# Changing a minibinder against a NadR/Ttd14 AAA domain-containing protein

The target is a NadR/Ttd14 AAA domain-containing protein from Nitrobacteraceae.

Target sequence: MKVINLWAGPGAGKSTTAAGLFFKMKCAGYKVELVTEYAKDLTYERQWALRRCQMHVSREQARRQARLIGQVDFCITDSPLLLGLHYARPRDLPSVQRFVERQWGLYENVNFYLNRVKPYQSYGRSGNEDGARTIDRSLRILLDERGMSYCRLDGDEHAPERILHFLKLTGHLD

Starting binder: SKDFEAMTIDQLKAEAQEIKKEFDDNGGKLPDESYDDLQEILSLLVMKGASPEDPTVEMLLKIIDAQ

The two are predicted to dock like this:
């Protein structure tokens, strides 16, 4: 199974891009499923203590992805398994790393990094922008230090179309 | 090593109590292996349908926060 991973800091359009790409690929007849961010489910359920347990978050994220093996050709996610390495506390990092690296190895991973184009002015506010840009840099450092191949593109309304075009040109859809 | 995935909720809770005893006996510190086991037990309890408000789940979350 091929996993299309969308890498971005918070508010850079990764969930919207994932949904748009899923729509386009379904309409084109691909066997594809969307795996959304489990940590966001815990946020809406107000399970803050459980959300801080990165090992649990990573185990459930991995389970939601692994259940698709042998049933679809593509998985789209806005929560790449290796993203857990950014969020893990130093105490948790050795165990989280062993787990997510093993799970990552189960798939052919195709990685996209979404550049932050502009904050969503209709949703309010710049208060988190500096923190979000710090996360953006940390994610690029994580990708680069691990020697991961990834395609950079703008996280705008055209991102789903550009990702689909890239997948065609590189032979991932054949 | 123990196969926690094959355990029932009650068996996992018993394992959690053994780790709680180790935590208390060590003055609030866990070896890396016991800490890894604790986190796996927590995940499996939640996945097998234990409430996040279950006393054992809350106990494990407090131990994790203390590490």
């Amino acid at each position: 199974m091929k996993v299309i991973n969308l890498w971005a800091g918070p508010g850079a359009g990764k969930s919207t891009t994932a949904a748009g790409l899923f729509f386009k690929m379904k309409c084109a007849g691909y066997k594809v499923e969307l795996v959304t961010e489990y940590a966001k489910d815990l946020t809406y359920e107000r399970q803050w203590a459980l959300r801080r347990c990165q090992m649990h978050v990573s185990r459930e994220q991995a389970r939601r992805q692994a259940r698709l093996i042998g049933q679809v050709d593509f998985c789209i996610t806005d929560s790449p398994l290796l993203l857990g390495l950014h969020y893990a506390r130093p105490r948790d990092l050795p165990s989280v790393q062993r787990f997510v690296e093993r799970q990552w190895g189960l798939y052919e991973n195709v990685n996209f990094y979404l550049n932050r184009v502009k904050p969503y002015q209709s949703y309010g506010r710049s208060g988190n922008e500096d923190g979000a840009r710090t996360i953006d840099r940390s994610l690029r450092i994580l990708l680069d230090e691990r020697g991961m191949s990834y395609c950079r593109l703008d996280g705008d309304e055209h991102a789903p179309e550009r990702i689909l075009h890239f997948l065609k040109l590189t032979g991932h859809l054949d | 090593s123990k196969d926690f995935e094959a355990m029932t909720i009650d068996q996992l809770k018993a394992e959690a109590q053994e780790i709680k005893k180790e935590f208390d006996d060590n003055g609030g510190k866990l070896p890396d292996e016991s800490y890894d086991d604790l986190q796996e037990i927590l995940s499996l309890l939640v996945m097998k349908g234990a409430s996040p408000e279950d006393p054992t789940v809350e106990m494990l979350l407090k131990i994790i926060d203390a590490q």

Every structure and binding outcome here is a computed prediction, and none has been measured.

## 1. Variant P52F

Binder P52 sits in a loop and rests against target Q47. With phenylalanine there, predicted affinity is far lower than for the starting design. The model finds no reliable placement for the binder, so the loop may need proline's compact, rigid ring.

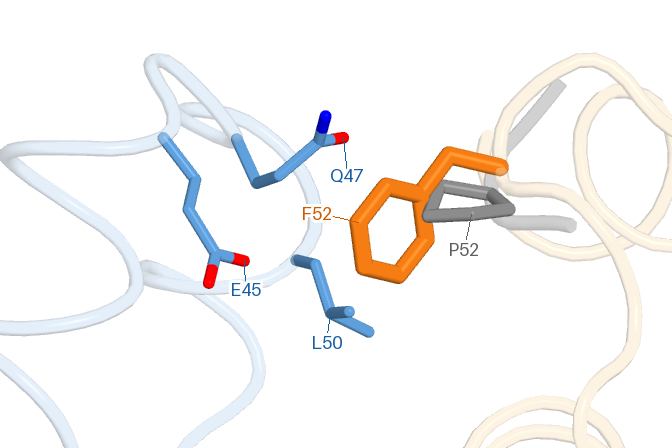
P52F near target E45, Q47 and L50, with the old side chain in gray, the new one in orange and target residues in blue. These views use one predicted model apiece and draw its polar contacts as dashes; the text follows the consensus of the predictions, so the two can differ.

## 2. Variant D32M/E40Y/S43V

On binder helix 2, D32 forms a salt bridge with target R91, E40 lies against target R59, and S43 hydrogen-bonds to target H56. The changes are predicted to make the binder far inferior to the current lead, still the starting design. No dependable complex emerges. Removing acids that face arginines is a plausible cause, though no change is tested alone.

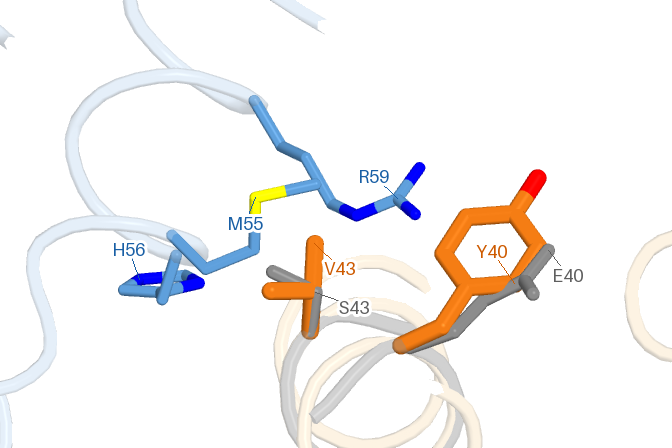
S43V and E40Y laid onto the earlier design's pose, with target M55, H56 and R59.

## 3. Variant D24E/P31S/Q39D

Binder D24, in helix 1, has no lasting target contact, loop residue P31 grazes target R91, and Q39 in helix 2 leans on target M55. Modelled binding deteriorates sharply.

D39 still meets M55 but brings a negative charge close to target D92, making repulsion the likeliest explanation. Binder Y35 loses its hydrogen bond to target R89, and binder I64 lets go of target C53 and R89, although binder Q67 gains a hydrogen bond to R91.

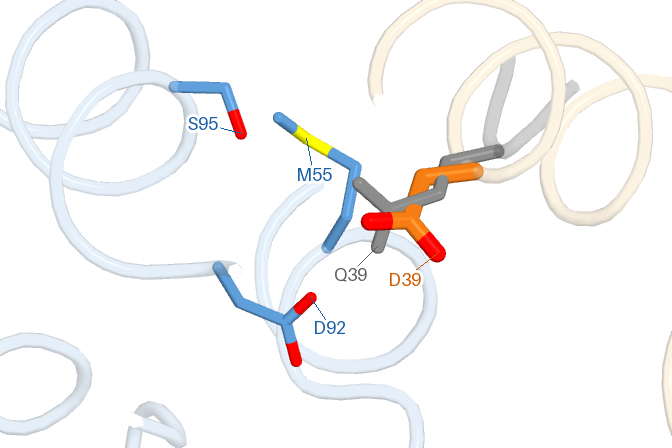
Q39D with target M55, D92 and S95.

## 4. Variant Q39S/E40D/S43F

Binder Q39, E40 and S43 line helix 2, contacting target M55, R59 and H56 respectively. With these changes in place, the binder is expected to bind far worse. Its position on the target becomes uncertain. The shorter side chains at 39 and 40 may fail to reach their partners, but their effect cannot be separated from the phenylalanine's.

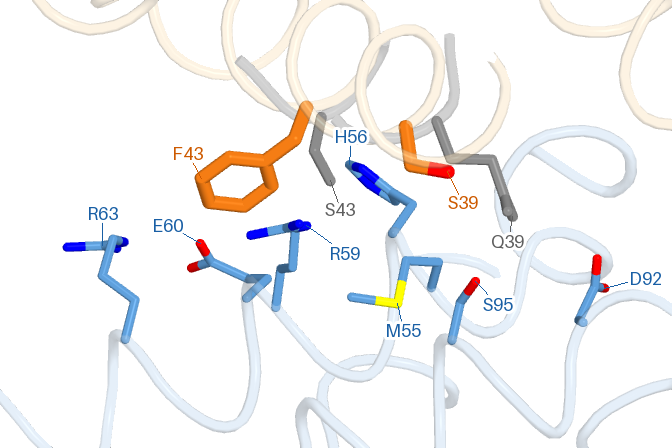
S43F and Q39S with target residues including M55, H56, R59 and D92.

## 5. Variant E40W/P52R

Binder E40 in helix 2 touches target R59, and loop residue P52 touches target Q47. Predicted affinity is far lower than the current lead's.

W40 reaches target R59 and F99, and the new arginine meets target Q47 and L50. Binder E5 gains a salt bridge to R59 and binder Q67 a hydrogen bond to target R91, but I64 again loses target C53 and R89. The additions apparently cannot offset that loss or the removal of the proline.

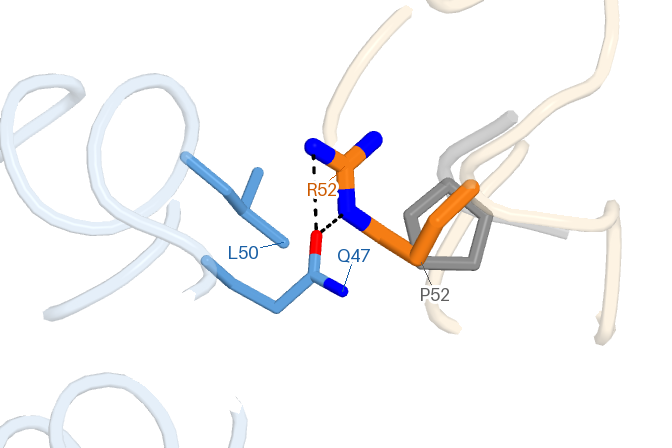
P52R with target Q47 and L50.

## 6. Variant D32E/V46L

In binder helix 2, D32 pairs with target R91, while V46 nestles against target L50 and H56. Lengthening both side chains leaves the binder inferior to the current lead in predicted binding. E32 makes no stable contact, and L46 keeps only H56. Both sites may depend on side-chain length, since preserving charge and hydrophobicity does not preserve the contacts.

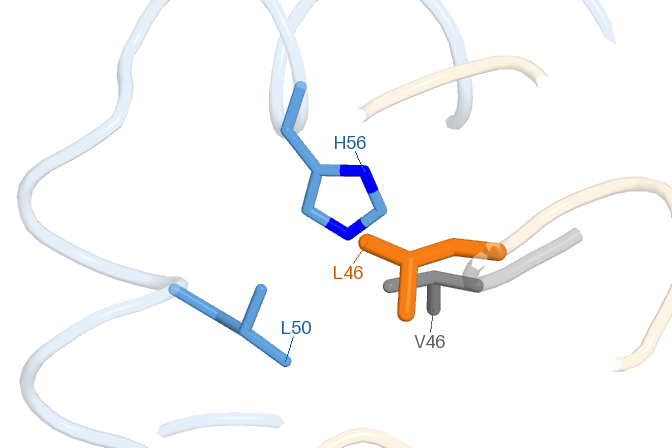
V46L with target L50 and H56.

## 7. Variant D10E/D24E/M47L

Binder D10 and D24, in helix 1, have no persistent target contacts, while M47 in helix 2 lies against target R63. Computed binding deteriorates greatly. The new glutamates remain unengaged, and L47 touches target E60 instead of R63. Leaving R63 uncovered may contribute, but the contacts do not explain so large a drop.

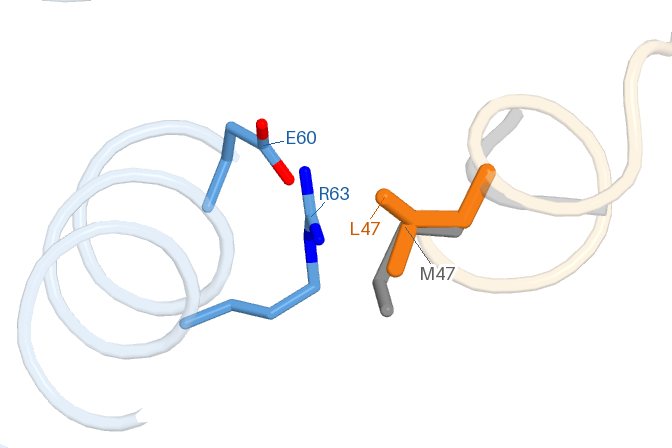
M47L with target E60 and R63.

## 8. Variant D36L

Binder D36, in helix 2, forms a salt bridge with target R98. With leucine in its place, the binder is predicted to bind far worse.

L36 only brushes target S95. Binder Q39 and Q67 gain hydrogen bonds to target D92 and R91 respectively, while I64 loses target C53 and R89. A hydrophobic side chain probably suits this polar, arginine-rich surface less well than an acid does.

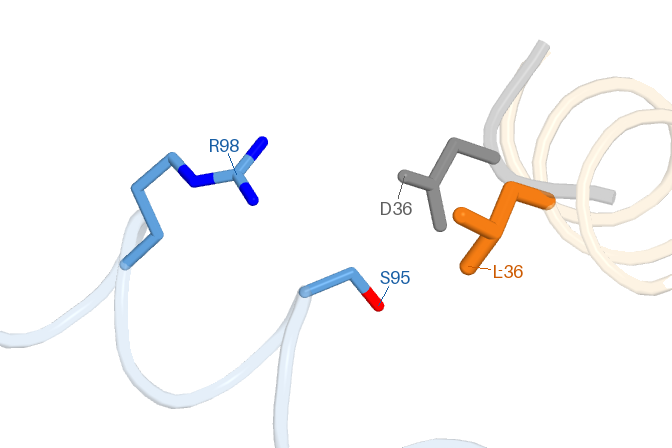
D36L with target S95 and R98.

## 9. Variant P31Q/Y35W

Binder loop residue P31 skims target R91. Y35, in helix 2, hydrogen-bonds to target R89 and D92 and rests against R91 and D92. The variant's predicted affinity is lower than the current lead's.

W35 keeps the R91 contact and the D92 bond but loses R89, plausibly because it lacks tyrosine's hydroxyl, which can accept a hydrogen bond from arginine. Binder I64 also loses its contacts. New ones, from binder E40 and M47 to target R59 and from binder Q67 to R91, do not appear to compensate.

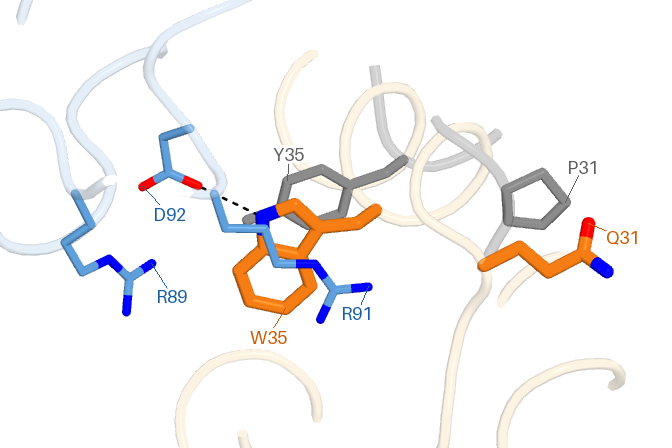
Y35W and P31Q with target R89, R91 and D92.

## 10. Variant L61I

Binder L61, in helix 3, sits against target A49 and L50. Isoleucine is predicted to make the binder superior, and this variant becomes the current lead. I61 retains both partners and adds target C53. Branching closer to the backbone likely fits this small hydrophobic patch more snugly without adding volume.

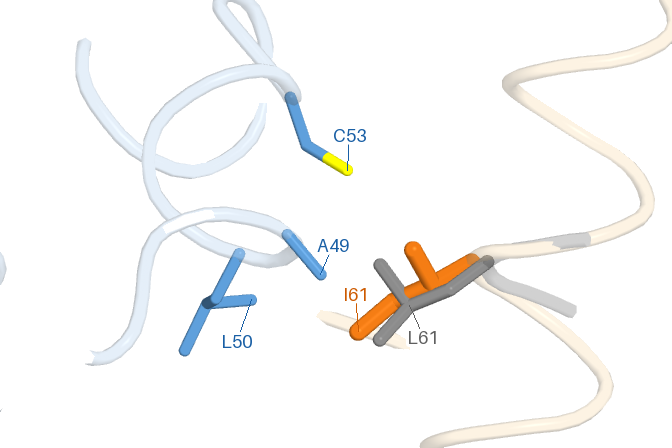
L61I with target A49, L50 and C53.

## 11. Variant S43W

In the current lead, S43 on helix 2 hydrogen-bonds to target H56 and touches target R59. Modelled binding remains comparable after the change, which is not kept. W43 spreads across target R59, E60 and R63 and hydrogen-bonds to E60. The broader contact may roughly balance the lost bond to H56.

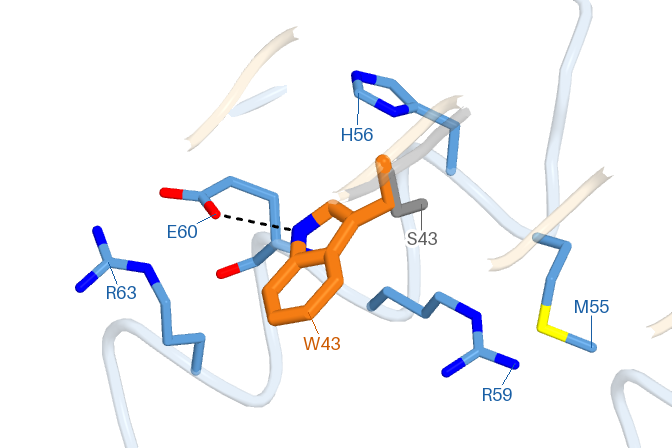
S43W with target M55, H56, R59, E60 and R63.

## 12. Variant D37N/S43W/M47A

Along binder helix 2, D37 has no lasting target partner, S43 contacts target H56 and R59, and M47 meets target R63. With these changes, the binder is expected to bind better, and all three pass into the current lead.

W43 again covers target R59, E60 and R63 and bonds to E60, while neither N37 nor A47 engages the target steadily. Since S43W alone is neutral, the gain seems to need at least one companion change. Alanine may leave tryptophan more room beside R63, or N37 may act indirectly.

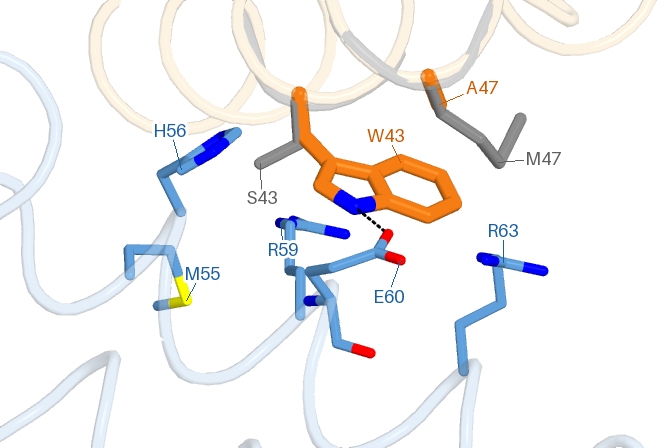
S43W and M47A with target M55, H56, R59, E60 and R63.

## 13. Variant E58Q/D65E

On binder helix 3, E58 makes no stable target contact and D65 forms a salt bridge with target R52. Predicted affinity is higher, so both changes join the current lead. E65 keeps the bridge, and Q58 remains unengaged. The longer acid may reach the arginine more comfortably, but the unchanged contacts leave open which change helps.

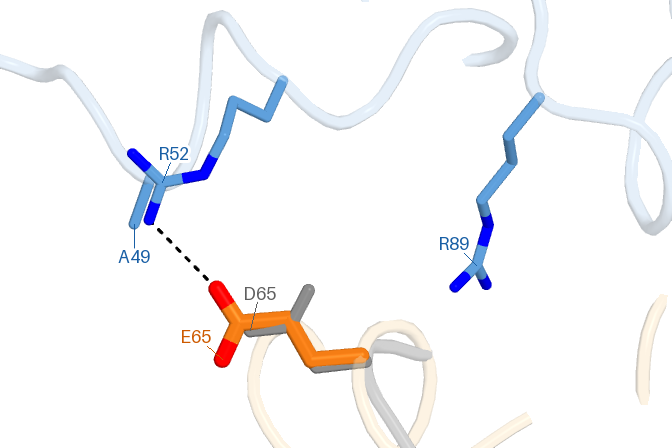
D65E with target A49, R52 and R89.

## 14. Variant Y35D/D36N/E65Y

In binder helix 2, Y35 engages target R89, R91 and D92, while D36 now only grazes target R59, S95 and R98. E65 in helix 3 pairs with target R52. The changes are predicted to make the binder far inferior to the current lead. No reliable binding mode appears, plausibly because the tyrosine's network and the salt bridge vanish together while an acid arrives near D92.

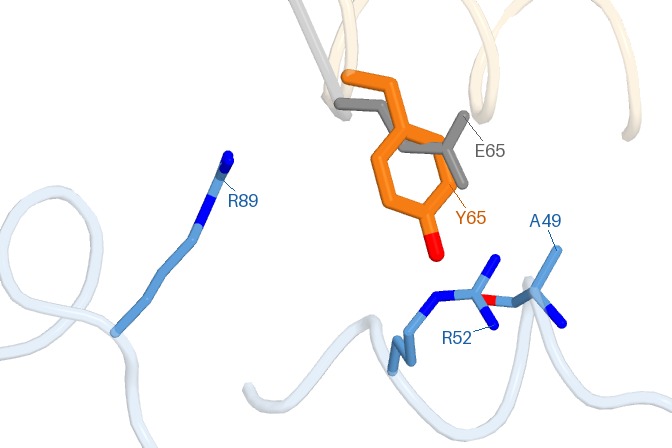
E65Y laid onto the earlier design's pose, with target A49, R52 and R89.

## 15. Variant Q39R/E53Q/I64M

Binder Q39 in helix 2 touches target M55, and loop residue E53 brushes target Q47. I64 in helix 3 rests on target C53, its backbone hydrogen-bonded to target R89. Computed binding deteriorates steeply, and the binder cannot be placed with any certainty. Arginine may be too long or too positive for this face, and methionine may fit C53 poorly, but neither idea is tested separately.

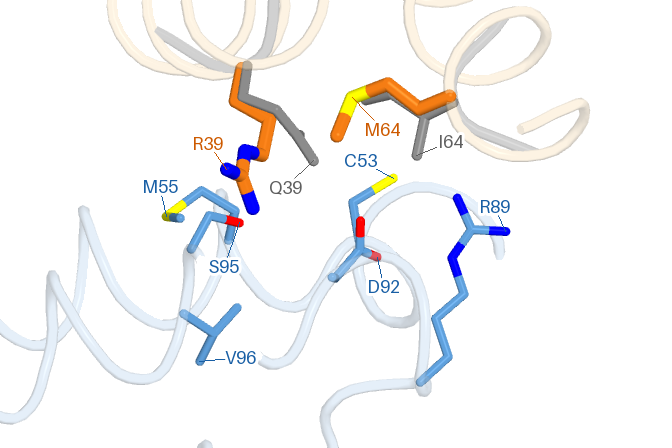
Q39R and I64M laid onto the earlier design's pose, with target residues including C53, M55, R89 and D92.

## 16. Variant D36L/V46T

On binder helix 2, D36 lightly contacts target R59, S95 and R98, and V46 lies against target H56. With both changes, the binder is expected to bind far worse than the current lead.

L36 only skims S95, T46 keeps H56, and binder E40 loses R59. D36L is damaging alone in variant 8 and may be again, even with no salt bridge left to break. Threonine's polarity could add to the cost.

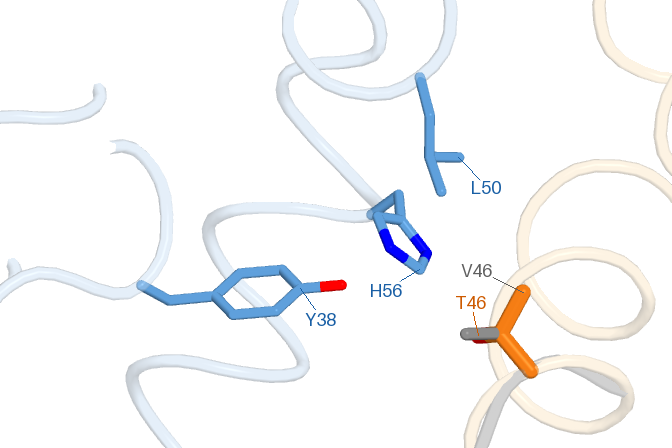
V46T with target Y38, L50 and H56.

## 17. Variant L42M/I64L/Q67Y

Binder L42 in helix 2 meets target L50 and C53, I64 in helix 3 contacts target C53 and R89, and terminal Q67 grazes target R89 and R91. Predicted affinity is lower than the current lead's.

M42 adds target H56, and Y67 lies against R91 with a backbone hydrogen bond to R89. L64 keeps its own backbone bond to R89 but loses C53, and binder I61 loses target A49 and C53. Looser helix 3 packing probably outweighs the gains.

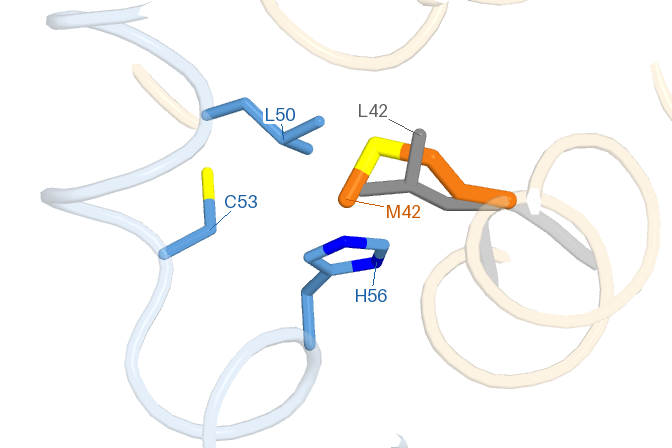
L42M with target L50, C53 and H56.

## 18. Variant D32N/Y35N

In binder helix 2, D32 forms a salt bridge with target R91, and Y35 contacts target R89, R91 and D92. Two asparagines are predicted to make the binder far inferior to the current lead. The model yields no trustworthy complex. Asparagine offers neither aspartate's charge nor tyrosine's ring and reach, which likely leaves this end of the helix unanchored.

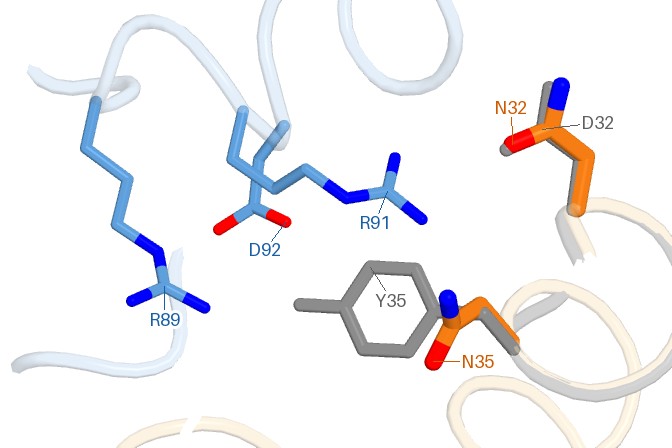
Y35N and D32N laid onto the earlier design's pose, with target R89, R91 and D92.

## What the predictions favor

The best design is variant 13, which carries D37N/S43W/M47A/E58Q/L61I/D65E relative to the start. It is predicted to bind far better than the starting design, through a confidently modelled interface.

Final binder: SKDFEAMTIDQLKAEAQEIKKEFDDNGGKLPDESYDNLQEILWLLVAKGASPEDPTVQMLIKIIEAQ

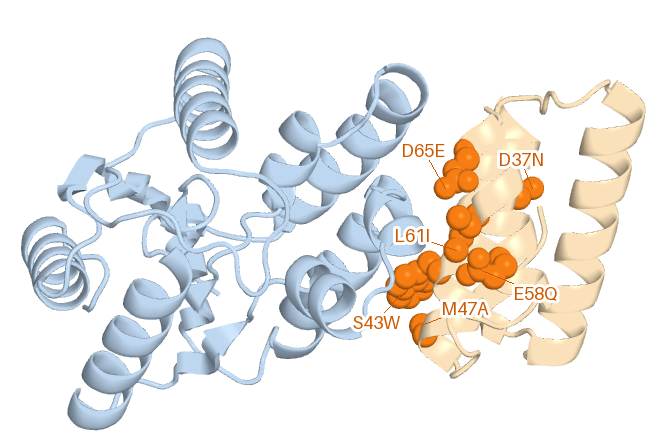
The whole final complex, with the target in pale blue, the binder in pale orange and side chains that differ from the start as orange spheres.

The predictions favor acids facing the target's arginines: aspartate at binder position 32 for target R91, and glutamates at 40 and 65 for target R59 and R52. They also favor tyrosine at 35, linking target R89, R91 and D92, and neutral glutamine at 39 against target M55. Tryptophan at 43 covers target R59, E60 and R63, although a gain appears only alongside D37N/M47A.

On the target's hydrophobic patch of A49, L50 and C53, the preferred binder side chains are leucine at 42 and isoleucines at 61 and 64. Nearby, valine at 46 meets target H56, and proline at 52 meets target Q47 and L50.

The clearest things to avoid, each tested alone, are leucine at binder position 36 and phenylalanine at 52. Combined changes also argue against a charge at 39 and against replacing binder D32 or Y35. Every variant that gains contacts elsewhere while binder position 64 loses target C53 is predicted to bind worse, so the models favor keeping helix 3 seated on that patch.